# Reading an antibody interface on the S1 domain of ribonuclease R

The target is the S1 motif domain of ribonuclease R from Mycoplasma pneumoniae. Ribonuclease R is an enzyme that degrades RNA, and S1 domains are a common RNA-binding fold.

Target sequence: GQTFHGFISAITSFGIFMRMDENNFDGLIKITSIPEDFFVFEKDRMVLRGKRTNKVFRIGDRLTAKLTEIDTVQKRAILTLV

The binder is an antibody Fv, a heavy-chain and a light-chain variable domain, which meets the target mainly through its CDR loops (H1 to H3 and L1 to L3).

Starting design: VH: QVQLVQSGAEVKKPGSSVKVSCKASGGDFGNYAYSWVRQAPGQGLEWMGWIYPATGFANYAQKFQGRVIITADESSNTAYMELNSLKSEDTAVYYCAKEGEFEDDDGGITFLFPLEIWGQGTMVTVSS VL: DIVLTQTPLSLPVSLGDQASISCRSSQSILTIDDVTGLHWYLQKPGQSPKLLIYKTSDRFSGVPDRFSGSGSGTDFTLKISRVEAEDLGVYFCSQLSDDLIWTFGAGTKLELK

Residues are numbered sequentially along each chain as shown. The site on the target is largely a strand surface. Phe14 and Phe17 offer aromatic surface, Ile31 and Thr32 form a short helical stretch beside Phe38, and Lys30, Lys43, Lys51 and Arg76 bring positive charge. A binder here needs to satisfy both greasy and charged neighbours.

The structures and the binding effects described here are all calculated; no experiment stands behind them. Each step applies its mutations to the current lead, meaning the best design so far, which at first is the starting design.

## Step 1: Heavy-chain Leu112 to Ala

Q: Heavy-chain Leu112 sits in CDR-H3 and makes only slight contact with the target's Phe14. What happens when Leu112 to Ala trims it to a small side chain?

A: Predicted affinity stays about the same, and the current lead is kept. Ala112 has no steady target contact. The likely reason is that the leucine had little contact to lose, although a few hydrogen bonds elsewhere also rearrange.

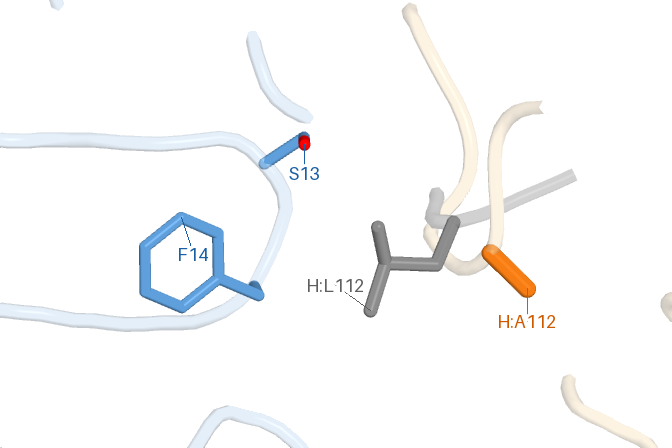
Heavy-chain Leu112 to Ala near the target's Ser13 and Phe14, with the old side chain gray, the new one orange and target residues blue. The close-ups each come from a single predicted structure, whose polar contacts are dashed; only those that persist from model to model count as bonds in the text.

## Step 2: Heavy-chain Tyr32 to His with light-chain Leu100 to Asn

Q: Heavy-chain Tyr32, in CDR-H1, hydrogen-bonds to the target's Lys43. Light-chain Leu100, in CDR-L3, rests against Phe14 and Lys30. How does the design fare with Tyr32 to His and Leu100 to Asn together?

A: The pair is predicted to bind much worse, so the current lead stays. The model finds no placement it trusts, which leaves the new contacts unreadable. Swapping a greasy leucine for polar asparagine beside Phe14 may contribute, but the two mutations cannot be separated.

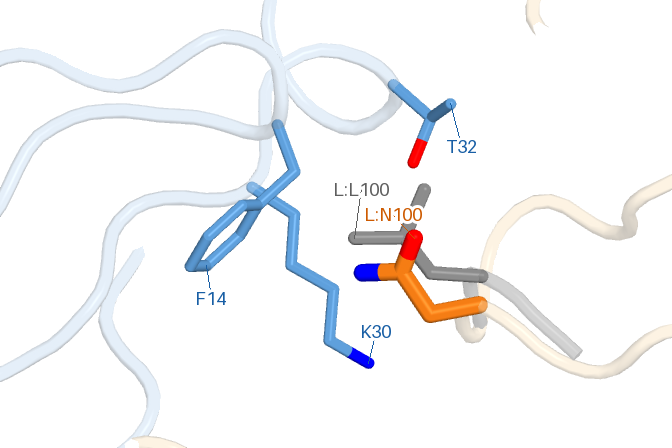
Light-chain Leu100 to Asn near the target's Phe14, Lys30 and Thr32, with the variant laid onto the earlier design's pose.

## Step 3: Light-chain Ile32 to Tyr

Q: Light-chain Ile32, in CDR-L1, lies against the target's Phe38. Does Ile32 to Tyr, which brings an aromatic ring and a hydroxyl, help or hurt?

A: It is predicted to bind better and becomes the current lead. Tyr32 touches Ile31, Thr32 and Phe38, and its side chain hydrogen-bonds to the backbone of Phe39. Nearby, light-chain Asp98 gains a salt bridge with Lys30, while heavy-chain Tyr52 and Glu99 lose hydrogen bonds to Ser13. The tyrosine probably helps by pairing a broad ring with a polar group.

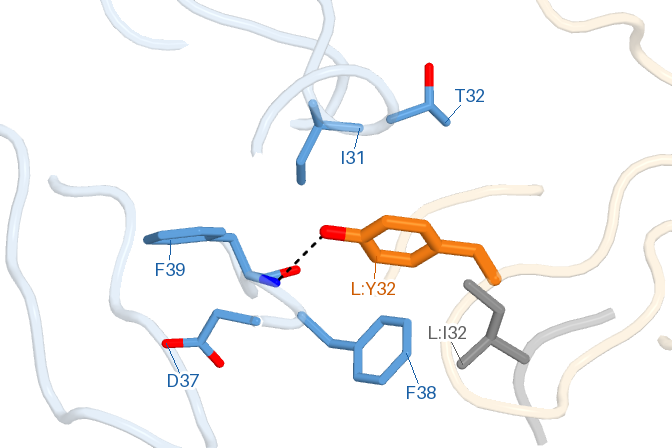
Light-chain Ile32 to Tyr near the target's Ile31, Thr32, Asp37, Phe38 and Phe39, with the old binder laid onto the new pose.

## Step 4: Heavy-chain Phe111 to Asn

Q: In the current lead, heavy-chain Phe111 of CDR-H3 touches the target's Phe14, Ile31 and Thr32. What does Phe111 to Asn do, replacing the ring with a small polar side chain?

A: The mutation ranks level with the current lead, which is retained. Asn111 still touches Phe14 and Ile31 but no longer Thr32. The surviving contacts may explain why so large a chemical change costs so little.

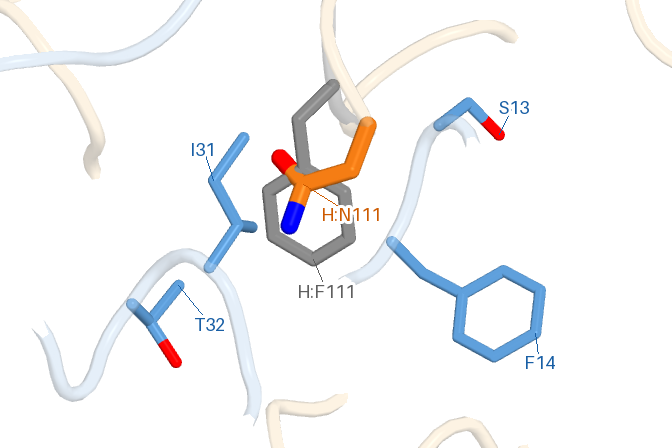
Heavy-chain Phe111 to Asn near the target's Ser13, Phe14, Ile31 and Thr32.

## Step 5: Light-chain Asp98 to Val with Leu100 to Phe

Q: Two CDR-L3 residues change together. Light-chain Asp98 bonds to the target's Lys30 through both its backbone and a salt bridge, and also hydrogen-bonds to Thr32; light-chain Leu100 touches Phe14. Where do Asp98 to Val and Leu100 to Phe lead?

A: Little changes in predicted affinity, and the current lead remains. Val98 has only slight contact with Lys30 and Thr32, while Phe100 reaches both Phe14 and Lys30. The added aromatic contact may offset the lost polar ones, but the pair does not show each mutation's share.

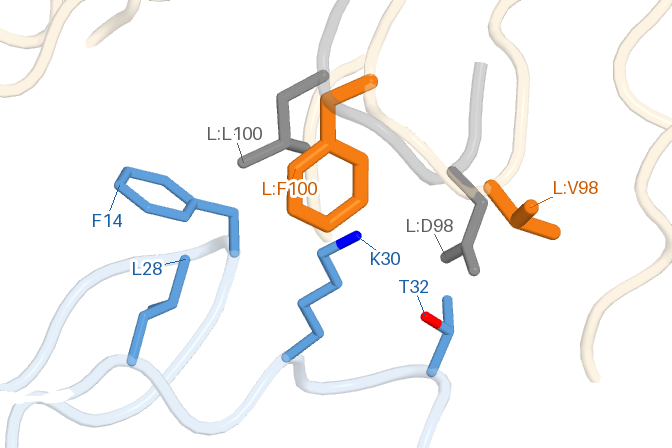
Light-chain Asp98 to Val and Leu100 to Phe near the target's Phe14, Leu28, Lys30 and Thr32.

## Step 6: Heavy-chain Phe111 to Leu

Q: Heavy-chain Phe111 is again the residue in play, with its contacts to the target's Phe14, Ile31 and Thr32. Does Phe111 to Leu, still greasy but no longer aromatic, shift the prediction?

A: No clear shift appears, and the current lead carries on. Leu111 keeps Phe14 and Ile31 and gives up Thr32, just as asparagine does. This spot seems not to depend on an aromatic ring. Heavy-chain Asp106 also gains contacts with Arg49 and Lys51, without a visible gain in rank.

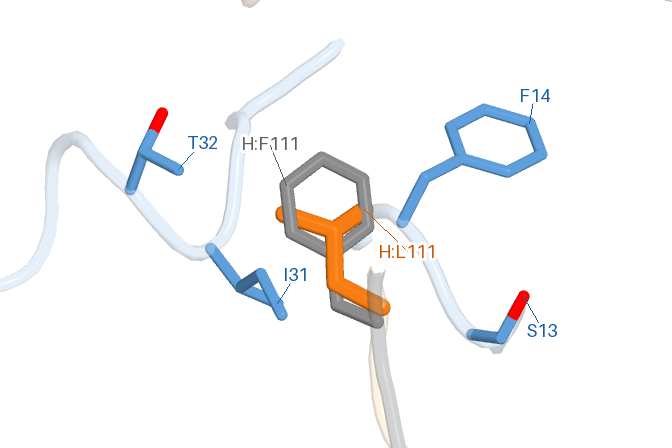
Heavy-chain Phe111 to Leu near the target's Ser13, Phe14, Ile31 and Thr32.

## Step 7: Light-chain Leu30 to Gln with Asp33 to Val

Q: Both residues lie in CDR-L1. Light-chain Leu30 touches the target's Thr32, while light-chain Asp33 lies against Phe38 and forms a salt bridge with Lys51. What follows from Leu30 to Gln and Asp33 to Val?

A: The double mutant ranks lower, and the current lead stands. Gln30 has no steady target contact, Val33 only brushes Thr32, and the whole binder shifts. Losing the negative charge opposite Lys51 is a plausible part of the cost, though the glutamine changes at the same time.

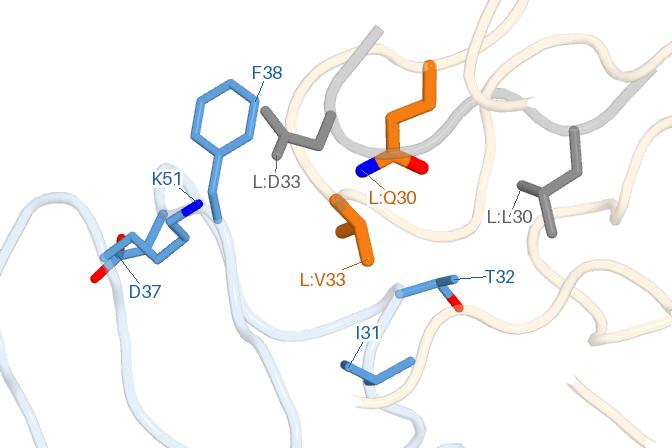
Light-chain Leu30 to Gln and Asp33 to Val near the target's Ile31, Thr32, Asp37, Phe38 and Lys51.

## Step 8: Light-chain Leu30 to Asn

Q: Here light-chain Leu30, which touches the target's Thr32, changes alone. How does Leu30 to Asn, a shorter and polar replacement, compare?

A: This mutation is predicted to weaken binding greatly, and the current lead is unchanged. Asn30 has no steady target contact. The binder shifts, and heavy-chain Ile109 and Phe111 lose contacts with Phe41 and Phe14. A polar side chain seems to suit this position poorly, but one lost contact with Thr32 hardly accounts for so large a drop.

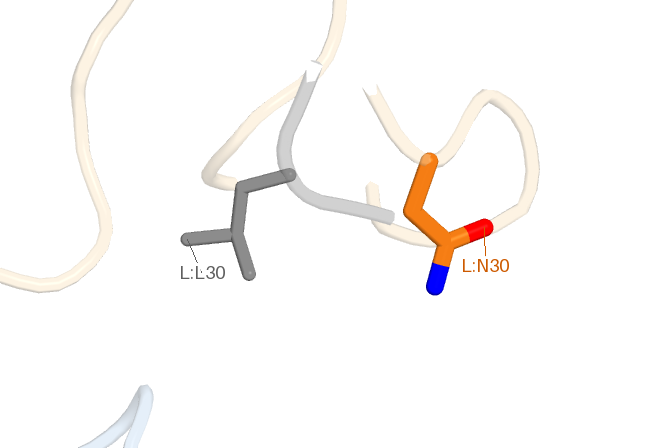
Light-chain Leu30 to Asn, with the old binder laid onto the new pose and no target residue close enough to be drawn.

## Step 9: Heavy-chain Thr55 to Val with Gly108 to Thr

Q: Heavy-chain Thr55, in CDR-H2, touches the target's Phe17. Heavy-chain Gly108, in CDR-H3, makes slight contact with Val40 and Phe41. What do Thr55 to Val and Gly108 to Thr do together?

A: They are predicted to strengthen binding, and the double mutant becomes the current lead. Val55 touches Phe17 and Asp26, and Thr108 now rests on Val40. Heavy-chain Tyr52 also reaches Phe17, while salt bridges to Lys51 and Lys30 are lost. More side-chain contact probably helps, but the credit belongs to the pair.

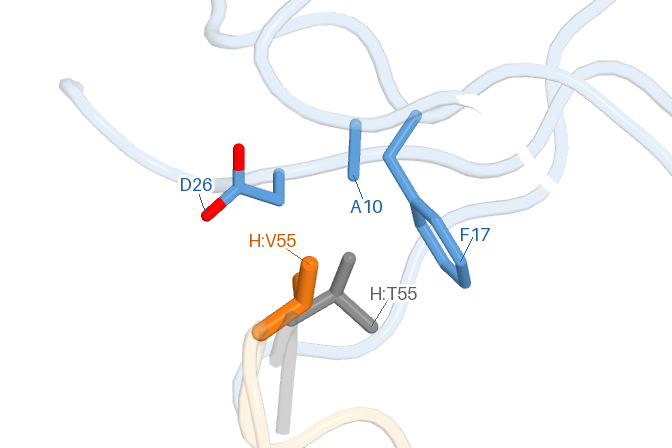
Heavy-chain Thr55 to Val near the target's Ala10, Phe17 and Asp26, with the old binder laid onto the new pose.

## Step 10: Light-chain Leu30 to Phe

Q: In the current lead, light-chain Leu30 has no steady target contact. Does Leu30 to Phe, a larger greasy side chain, make use of the space?

A: Predicted affinity hardly moves, so the current lead holds. Phe30 does touch Thr32, but light-chain Asp98 loses hydrogen bonds to Lys30 and Thr32. The new contact and the lost bonds may roughly cancel.

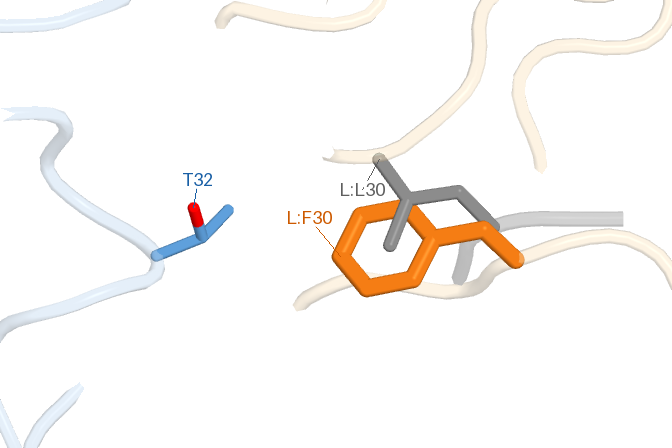
Light-chain Leu30 to Phe near the target's Thr32.

## Step 11: Light-chain Tyr32 to Phe

Q: Light-chain Tyr32 touches the target's Ile31, Thr32 and Phe38, and its side chain hydrogen-bonds to the backbone of Phe39. What does Tyr32 to Phe do, keeping the ring but removing the hydroxyl?

A: Predicted affinity decreases sharply, and the current lead remains in place. Phe32 touches only Phe38, and the binder shifts, with heavy-chain contacts lost at Phe17, Arg76 and Gln74. The missing hydroxyl, and with it the hydrogen bond to Phe39, is the likely root of the loss.

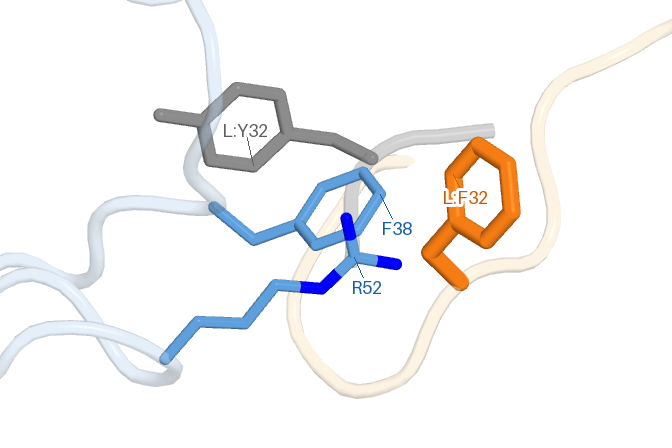
Light-chain Tyr32 to Phe near the target's Phe38 and Arg52, with the old binder laid onto the new pose.

## Step 12: Light-chain Tyr32 to Trp with Leu100 to Phe

Q: Light-chain Tyr32 has the same contacts as in the previous step, and light-chain Leu100 touches the target's Phe14 and Lys30. How do Tyr32 to Trp and Leu100 to Phe fare as a pair?

A: The pair is predicted to bind worse, and the current lead is kept. Trp32 still touches Ile31, Thr32 and Phe38 but lacks the hydrogen bond to Phe39; Phe100 keeps both of leucine's contacts. The lost hydrogen bond is a reasonable suspect, though the mutations are not tested apart.

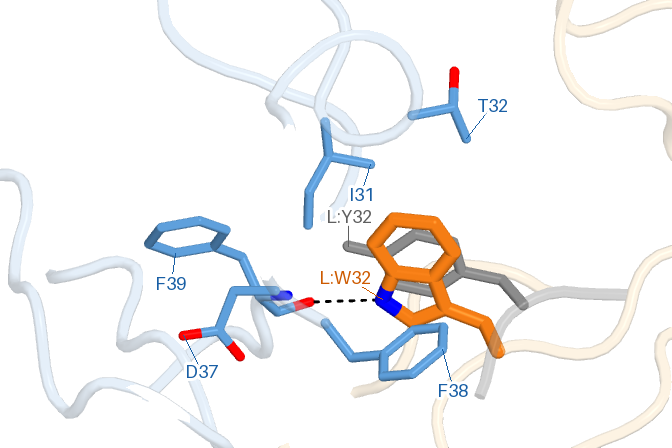
Light-chain Tyr32 to Trp near the target's Ile31, Thr32, Asp37, Phe38 and Phe39.

## Step 13: Light-chain Asp33 to Glu

Q: Light-chain Asp33 touches the target's Phe38 and forms a salt bridge with Lys51. Does Asp33 to Glu, with the same charge on a longer side chain, matter?

A: It ranks about equal, and the current lead does not change. Glu33 keeps the contact with Phe38 and the salt bridge with Lys51. The preserved negative charge probably explains the tolerance.

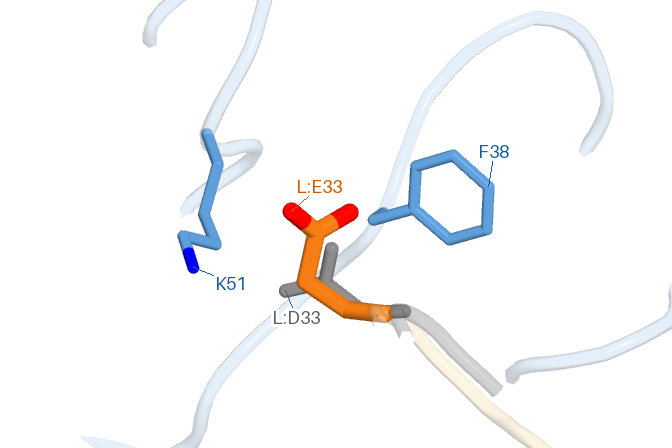
Light-chain Asp33 to Glu near the target's Phe38 and Lys51.

## Step 14: Heavy-chain Tyr52 to Glu

Q: Heavy-chain Tyr52, in CDR-H2, touches the target's Thr12, Phe14 and Phe17. What does Tyr52 to Glu do, placing a negative charge where a ring was?

A: The mutant ranks far lower, leaving the current lead as it was. Glu52 touches only Thr12, and the binder shifts. A charged side chain is probably a poor substitute for an aromatic one beside two phenylalanines.

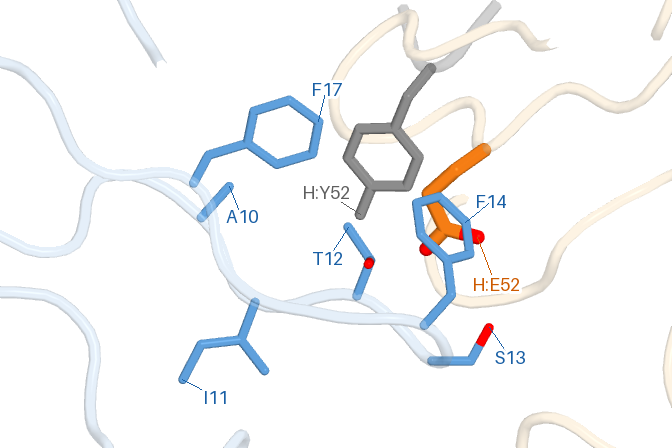
Heavy-chain Tyr52 to Glu near the target's Ala10, Ile11, Thr12, Ser13, Phe14 and Phe17.

## Step 15: Heavy-chain Thr108 to Ile with Ile109 to Val

Q: In CDR-H3, heavy-chain Thr108 touches the target's Val40. Its neighbour Ile109 touches Phe41 and Lys43 and shares a backbone-to-backbone hydrogen bond with Phe41. What comes of Thr108 to Ile and Ile109 to Val?

A: Predicted affinity is essentially level, and the current lead stays. Ile108 touches Val40 and Glu42, while Val109 keeps all of isoleucine's contacts. Such similar greasy contacts plausibly give similar binding.

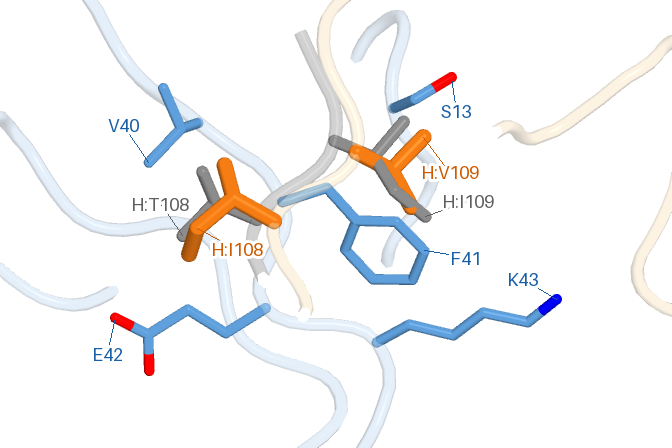
Heavy-chain Thr108 to Ile and Ile109 to Val near the target's Ser13, Val40, Phe41, Glu42 and Lys43.

## The final design

The best design overall is the lead from step 9. It carries light-chain Ile32 to Tyr and heavy-chain Thr55 to Val and Gly108 to Thr. It ranks far higher than the starting design, and the model is confident of its interface.

Final design: VH: QVQLVQSGAEVKKPGSSVKVSCKASGGDFGNYAYSWVRQAPGQGLEWMGWIYPAVGFANYAQKFQGRVIITADESSNTAYMELNSLKSEDTAVYYCAKEGEFEDDDGTITFLFPLEIWGQGTMVTVSS VL: DIVLTQTPLSLPVSLGDQASISCRSSQSILTYDDVTGLHWYLQKPGQSPKLLIYKTSDRFSGVPDRFSGSGSGTDFTLKISRVEAEDLGVYFCSQLSDDLIWTFGAGTKLELK

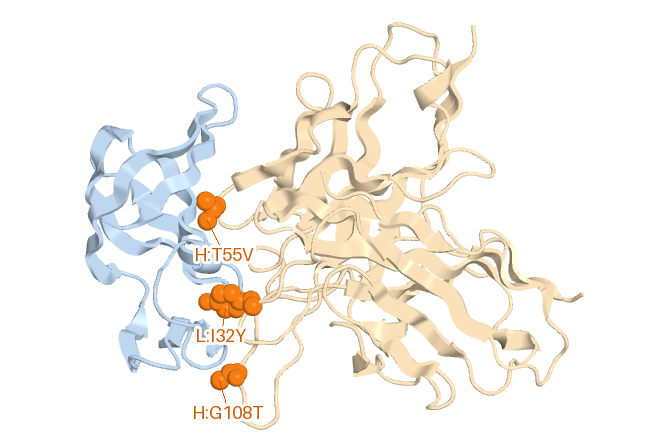
The whole final complex, with the target pale blue, the binder pale orange and the side chains that differ from the start as orange spheres.

## What this target wants from a binder

The predictions favor tyrosine at light-chain position 32, where a ring meets Ile31, Thr32 and Phe38 and a side-chain hydrogen bond reaches the backbone of Phe39. Isoleucine and phenylalanine both rank lower there, as does tryptophan, though tryptophan is tried only alongside another mutation.

Heavy-chain position 52 favors an aromatic side chain against Phe14 and Phe17; glutamate is the replacement to avoid. Light-chain position 33 favors a negative charge facing Lys51, with aspartate and glutamate about equal. The case against valine there is weaker, because it comes with a second mutation. Light-chain position 30 accepts leucine or phenylalanine, while asparagine is strongly disfavored.

Valine at heavy-chain 55 and threonine at 108 are favored as a pair, adding contact at Phe17, Asp26 and Val40; their separate shares are unknown. Other positions look forgiving. Heavy-chain 111 and 112 tolerate the changes tried, as does the pair at 108 and 109. In CDR-L3, the salt bridge from Asp98 seems dispensable, and Leu100 can probably become phenylalanine, whereas asparagine there remains suspect but unproven.

The broad lesson is to match greasy and aromatic side chains to the phenylalanines, keep negative charge near the lysines, and protect the tyrosine hydrogen bond at Phe39. A contact count alone is a poor guide, since several mutations here gain or lose contacts without changing the predicted binding.